Nanobody design against a Bradyrhizobium SDR family oxidoreductase

The binder covers a largely nonpolar surface of the target, where a beta strand runs beside a helix and the loop that follows it. The target is an SDR family oxidoreductase from Bradyrhizobium, possibly just one domain of it, and the binder is a 119-residue nanobody. All structures and binding effects here are model predictions, not experimental findings.

Target sequence: AGSRSALEALVRLAAVELAKDGITVNAVSPGLIVKDKPSESRLSPEQIAATEALIPMRRRGRPEEVAEIIAFLASPKASYVTGQVWHVNGGLT

Starting nanobody: QVQLVESGGGLVQPGGSLRLSCAASGSGLSFEVSGWYRQAPGEQRESVASMWSDGKINYADSVKGRFTISRDNAKNTVALQMNSLKPEDTAVYYCHAVLLRGGIIARYWGQGTQVTVSS

Structure prediction before any mutation:
């Protein structure tokens, strides 16, 4: 809530300041993302189901799905996108 | 205040080689993506080679096997070794770097360096 609003303001201000130099400034705000490392404590199937039920898309995102958005925003294909916070969260917020 | 400076462009005969280098000013910065794009007159800028911080490397199909990207993190430089150059490789080559911190993505470009193959 408040920290999301502060991030949005920071990104917008930096993007406006730097736009004339050809620099884009954006942010990606990931939601609940699956971790592939087995060394982390794992949730039970019931805990996973409860977590995923909170997400409109009914699943956690994968790291690759976040990485694709970062790659797009980093590329010249996103040349007119600046000052934006892109939430990659399956509809969670 | 991050500035990318390219060097190593020039005129070369077909079949020749060039090495481009890009230095990033600004101390202690670690770029998530570094790489090279190129733009021929009247064309859109296209990716040539990119390197991610985890070591993943991508090349355009038209340059695979001929170009090699490398990075020296201690010197904060990225280089493009271009072998077996063809007239089709003629373009302005741009250094590209992406700073990713705390979810913020800032995309930087150099001023460009001209590469001409027997034009």
């Amino acid at each position: 809530a408040g920290s999301r609003s502060a991030l949005e303001a920071l990104v917008r201000l930096a993007a406006v300041e730097l736009a004339k130099d050809g620099i884009t400034v954006n942010a990606v705000s990931p939601g609940l993302i699956v971790k592939d490392k087995p060394s982390e404590s794992r949730l039970s199937p019931e805990q996973i189901a409860a977590t995923e039920a909170l997400i409109p898309m009914r699943r956690r995102g994968r790291p690759e799905e976040v990485a694709e958005i970062i790659a797009f925003l980093a590329s010249p294909k996103a040349s007119y996108v600046t000052g934006q916070v892109w939430h990659v969260n399956g509809g969670l917020t | 205040q991050v500035q990318l400076v390219e060097s190593g462009g020039g005129l070369v005969q077909p079949g020749g080689s060039l090495r481009l280098s890009c230095a990033a000013s600004g101390s202690g910065l670690s770029f998530e993506v570094s790489g090279w794009y190129r733009q021929a007159p009247g064309e859109q800028r296209e990716s040539v080679a990119s390197m991610w911080s985890d070591g993943k490397i991508n090349y355009a199909d038209s340059v695979k096997g001929r170009f090699t990207i490398s990075r020296d993190n201690a010197k904060n430089t990225v280089a493009l070794q271009m072998n077996s150059l063809k007239p089709e490789d003629t373009a302005v080559y741009y250094c590209h770097a992406v700073l990713l911190r705390g979810g913020i993505i800032a995309r930087y470009w150099g001023q460009g360096t001209q590469v001409t193959v027997s034009s």

Numbering is sequential along each chain and follows no antibody scheme. At the start, the binder's CDR3 pairs backbone to backbone with the target strand at T24, N26 and V28. Binder side chains reach the target helix at I70, A71, L73 and A74, and the loop at S75 and P76. Each step edits the incumbent, the best design so far, and is compared with it.

Step 1. I105A shortens a CDR3 residue that hydrogen-bonds through its backbone to target N26 and packs against target I70, L73 and A74. Predicted affinity falls sharply, and the edit is dropped. The variant has no reliable pose. A methyl group probably cannot fill the hydrophobic space that isoleucine occupies between strand and helix.

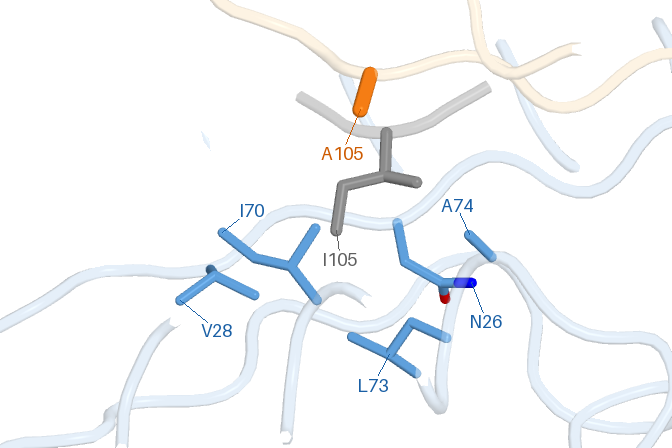
I105A laid onto the earlier pose near target N26, I70, L73 and A74, with the old side chain gray, the new one orange and target residues blue. The close-ups each come from a single predicted structure, whose polar contacts are dashed; the text follows the consensus of the predictions, so the two can differ.

Step 2. R107D replaces a CDR3 arginine that hydrogen-bonds to target T24, including a backbone pairing, and lies against target A74 and S75. The result is a large predicted loss, so R107 stays. No dependable pose emerges. A short, negatively charged side chain may be costly to bury among these uncharged residues.

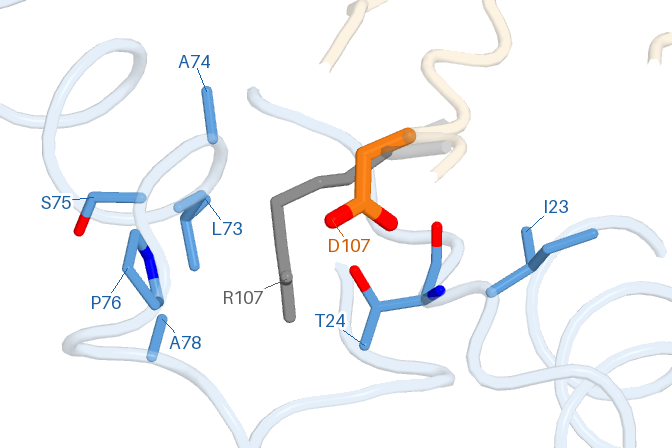
R107D laid onto the earlier pose, beside target T24, A74, S75 and P76.

Step 3. V98G removes a CDR3 side chain that rests on target A74. Predicted affinity increases greatly, and this design becomes the incumbent. G98 only grazes A74, but CDR1 moves in: binder E32 meets target I70 and A74, and binder V33 meets A74. Binder H96 gives up its hydrogen bond to the A74 backbone. The valine seems to have acted as a spacer, holding the nanobody off the helix.

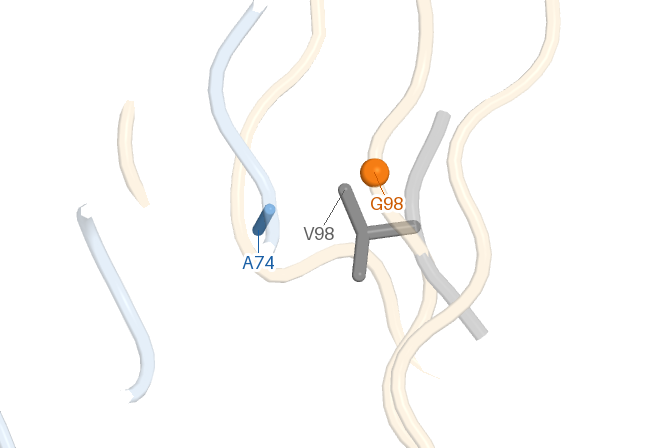
V98G opposite target A74.

Step 4. G98L puts a branched side chain where the glycine hardly reaches target A74. The edit is predicted to be very harmful, and G98 is retained. The model cannot place this variant with confidence. Leucine, like valine, probably takes up more room than a close approach to the helix allows.

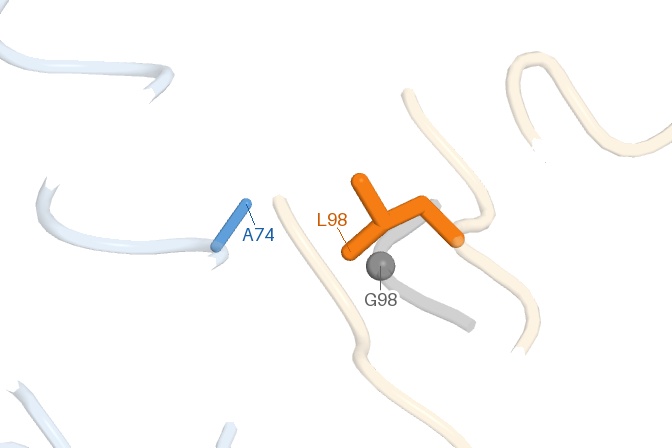
G98L next to target A74.

Step 5. L100I+A106F+R107Y changes three CDR3 residues. L100 packs against target I70, and A106 brushes target T24 and V25. R107 pairs with T24, lies along target L73, A74 and P76, and hydrogen-bonds to the S75 backbone. Predicted affinity decreases substantially, and the set is discarded. F106 gains packing on target L18 and V25, but I100 scarcely reaches I70, Y107 lacks the S75 hydrogen bond, and binder E32 leaves the helix. Losses along the helix and loop may outweigh the new packing, though no single edit can be blamed.

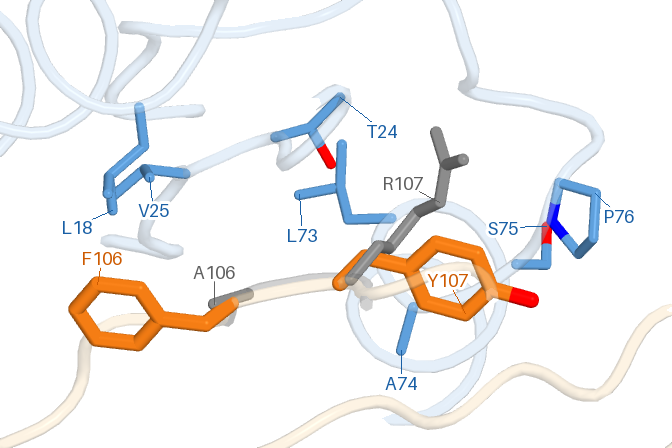
R107Y and A106F among target L18, T24, V25, A74, S75 and P76.

Step 6. I105Y enlarges the residue that pairs with target N26 and now nestles among target V28, I70, L73 and A74. A large predicted loss follows, leaving the incumbent in place. No trustworthy pose is found. Taken with I105A, this suggests a snug site that alanine underfills and a rigid, hydroxyl-bearing ring overfills.

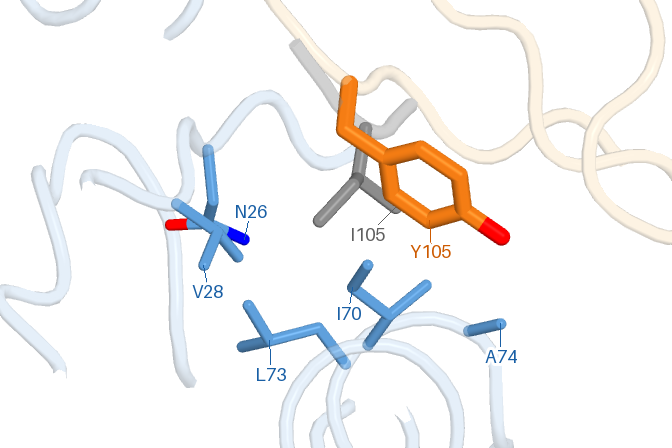
I105Y laid onto the earlier pose, with target N26, V28, I70, L73 and A74.

Step 7. R107T shortens the arginine that pairs with target T24, spans target L73, A74 and P76, and hydrogen-bonds to the S75 backbone. The edit is predicted to be harmless but brings no gain, so it is not adopted. T107 keeps the backbone pairing and the A74 contact, and makes a further hydrogen bond to T24. That bond may offset the lost reach toward the loop. Unlike aspartate, threonine also brings no charge to bury.

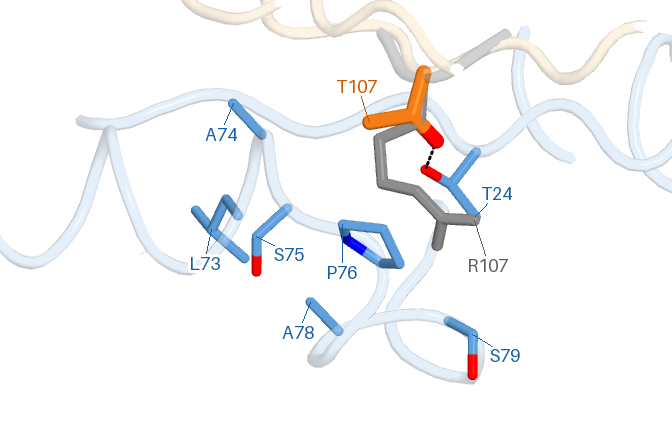
R107T beside target T24, A74, S75 and P76.

Step 8. I104K introduces a charge at a CDR3 position that touches target L7 and V11. Predicted affinity is essentially unchanged, and I104 remains. K104 packs against target V11 and V25, while the backbone bond between binder G103 and target V28 disappears and binder R107 picks up target A78 and S79. The site may be open enough for lysine to pack with its carbon chain while its charge stays in water.

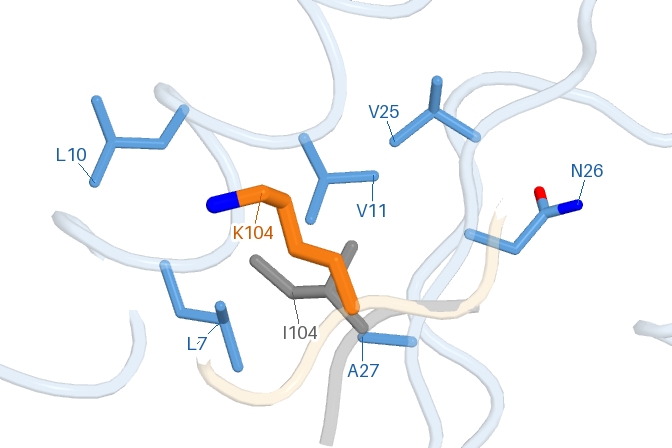
I104K near target L7, V11 and V25.

Step 9. H96W+I104M+R107T alters H96, which rests on target S75 and P76, I104, which touches target L7 and V11, and R107, which links target T24 to the helix and loop. Predicted affinity falls steeply, and none of the edits is kept. The pose shifts: W96 lands on target I70 and A71, M104 reaches target L7, E8, S29 and V85, and T107 pairs with N26 instead of T24. Binder E32 and V33 lose the helix. Since R107T alone is tolerated, the bulky tryptophan is a plausible cause of the slipped strand pairing, but it is not tested separately.

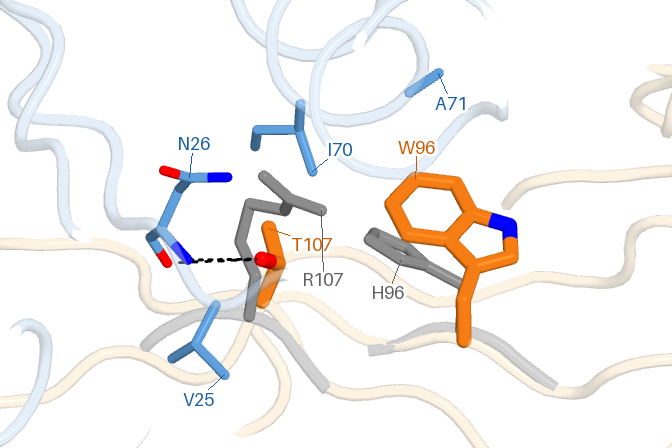
R107T and H96W near target V25, N26, I70 and A71, with the old binder laid onto the new pose.

Step 10. G103F adds a side chain to a CDR3 residue whose only contact is a backbone hydrogen bond with target V28. Predicted affinity rises, giving a new incumbent. F103 preserves that bond and lays its ring on target P30, while binder I105 gains target A27. Aromatic rings pack well against proline, and this one likely extends the buried surface at the end of the strand.

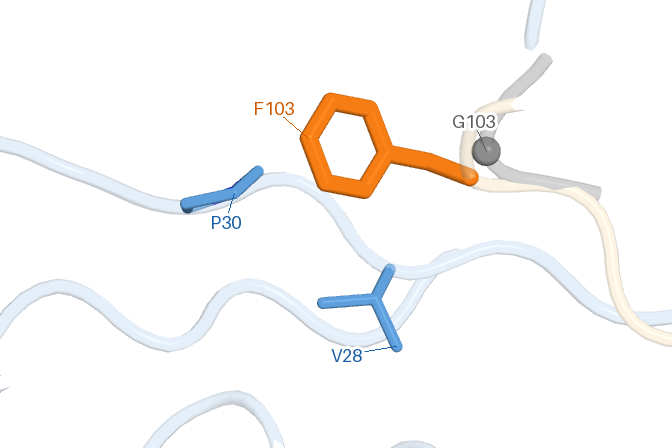
G103F with target V28 and P30.

Step 11. W52Y swaps the CDR2 tryptophan that leans on target A71 for a smaller aromatic residue. There is no appreciable predicted gain or loss, and W52 stays. Y52 makes no lasting contact with the target, but binder V33 takes over A71. The tryptophan's contact thus appears replaceable.

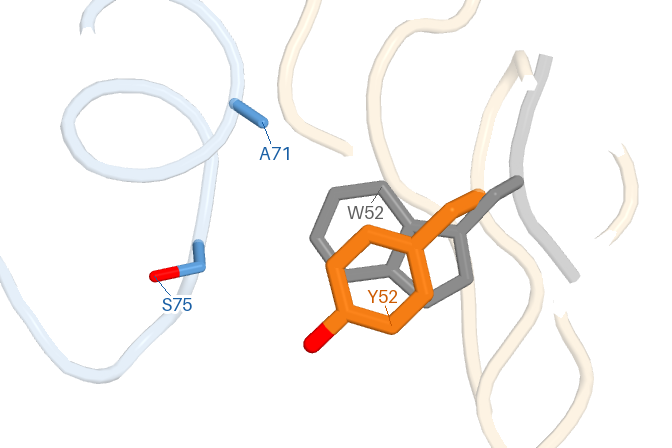
W52Y near target A71 and S75.

Step 12. W52T+L100M+G102D changes W52, which sits on target A71, L100, which sits on target I70, and G102, which has no consistent target contact. The combination is predicted to be helpful and is carried forward whole. M100 still packs against I70, whereas neither T52 nor D102 keeps a hold on the target. Binder V33 gains A71 and binder F103 gains target V28 and I70, though binder E32 loses target A74. Closer packing around I70 may explain the improvement, but the credit cannot be divided among the edits.

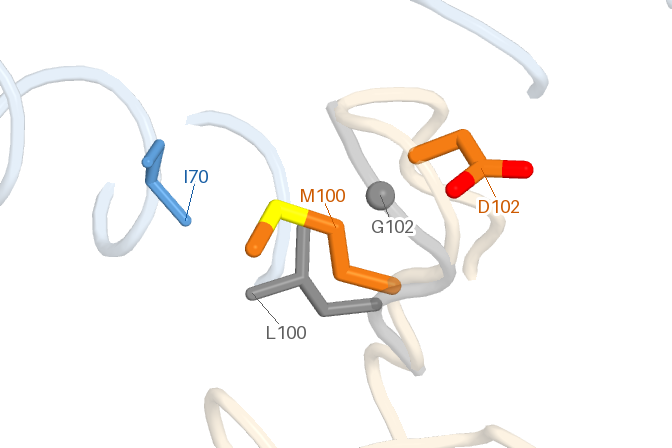
L100M and G102D, shown with target I70.

Step 13. R107K keeps the positive charge of a residue that now hydrogen-bonds to target T24 and the S75 backbone and runs along target L73 to P76. Predicted affinity decreases markedly, so the arginine is kept. K107 retains the backbone pairing with T24 and bonds to the backbones of target S75 and A78, but loses the additional T24 hydrogen bond and the L73 and P76 packing. Charge alone seems insufficient. Arginine and threonine can both make that extra T24 bond, although it is not present in every arginine design, so the contacts explain the loss only partly.

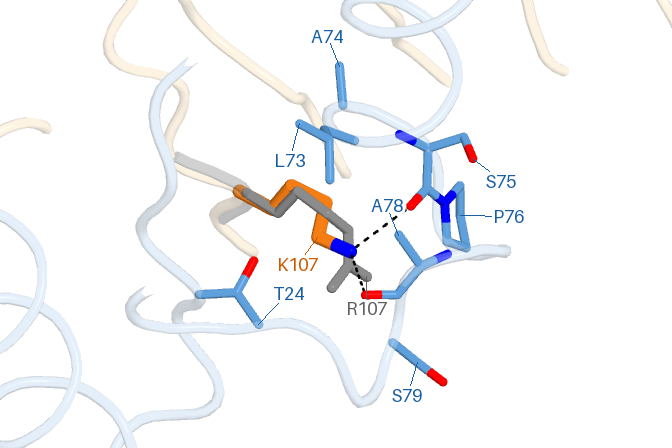
R107K among target T24, L73, S75, P76 and A78.

Step 14. G98V restores the starting valine where glycine makes only glancing contact with target A74. This is a large predicted loss, and the incumbent stands. V98 packs on A74 again, while binder E32 loses target I70 and binder V33 loses A71 and A74. The result mirrors step 3 and supports the idea that a bulky side chain here pushes CDR1 away.

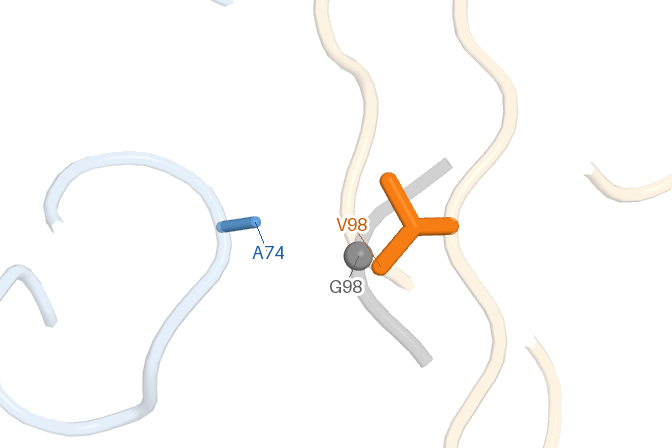
G98V facing target A74.

Step 15. E32Y places an aromatic ring at the CDR1 position that contacts target I70. Predicted affinity falls a long way, and the edit is set aside. Y32 covers target I70, A71 and A74, but binder F103 loses target V28 and binder R107 loses target P76. The ring may gain its helix contacts by unseating CDR3, although these small changes do not fully account for so large a drop.

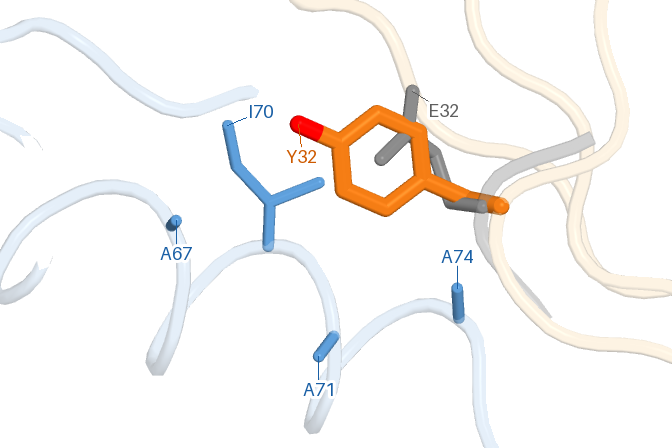
E32Y against target I70, A71 and A74.

Step 16. G98V+M100L+F103G returns three positions to their starting residues. G98 skims target A74, M100 packs on target I70, and F103 pairs with target V28 and covers V28, P30 and I70. The set is predicted to be strongly harmful and is not kept. V98 again rests on A74, and CDR1 loses its helix contacts. L100 hardly reaches I70, and G103 retains only the backbone bond. G98V causes a large loss by itself, so the cost of the other two edits cannot be read here.

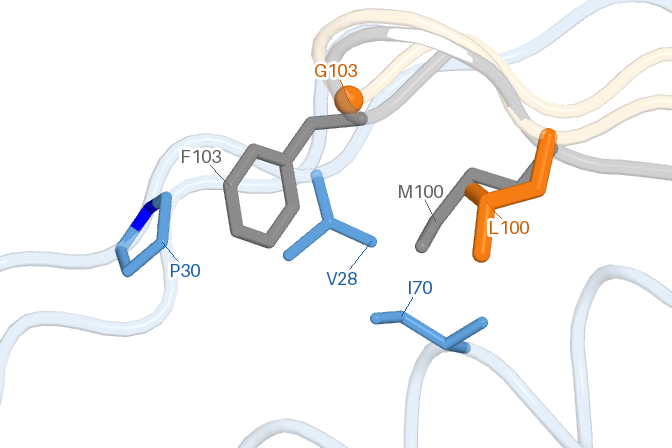
F103G and M100L near target V28, P30 and I70.

Step 17. V33F enlarges a CDR1 residue that lies against target A71, A74 and S75. Predicted affinity holds roughly level, and V33 is retained. F33 covers A74, S75 and P76, while binder Y37 loses P76 and binder H96 loses S75. The ring seems mostly to take over surface that its neighbors already cover.

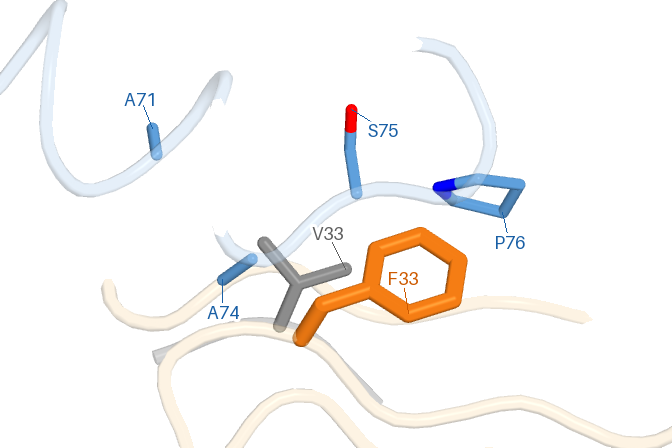
V33F with target A71, A74, S75 and P76.

The best design overall is the one from step 12, which carries W52T+V98G+L100M+G102D+G103F. It has a confidently modelled interface and a large predicted gain in affinity over the start.

Final nanobody: QVQLVESGGGLVQPGGSLRLSCAASGSGLSFEVSGWYRQAPGEQRESVASMTSDGKINYADSVKGRFTISRDNAKNTVALQMNSLKPEDTAVYYCHAGLMRDFIIARYWGQGTQVTVSS

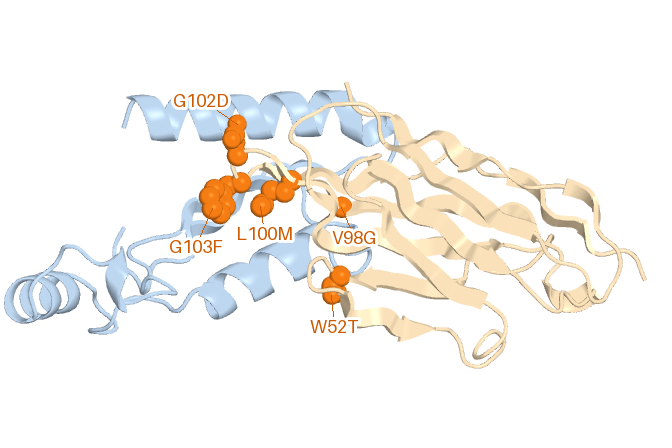
The whole final complex, with the target pale blue, the binder pale orange and side chains that differ from the start as orange spheres.

For this target, the predictions favor a CDR3 whose backbone pairs at positions 103, 105 and 107 with target V28, N26 and T24. Position 105 calls for a medium aliphatic side chain, isoleucine, against target I70, L73 and A74. Position 103 benefits from phenylalanine over target P30. Arginine at 107 bridges the strand and the S75 loop, with threonine an even substitute in an earlier design. Glycine is favored at 98, apparently because it lets binder E32 and V33 reach the helix, while methionine at 100 adds cover over target I70. Positions 33, 52 and 104 tolerate the single substitutions tried.

The predictions argue against valine or leucine at 98, alanine or tyrosine at 105, aspartate or lysine at 107, and tyrosine at 32. Added bulk looks useful where it reaches uncovered target surface, and neutral or harmful where it displaces contacts the binder already makes.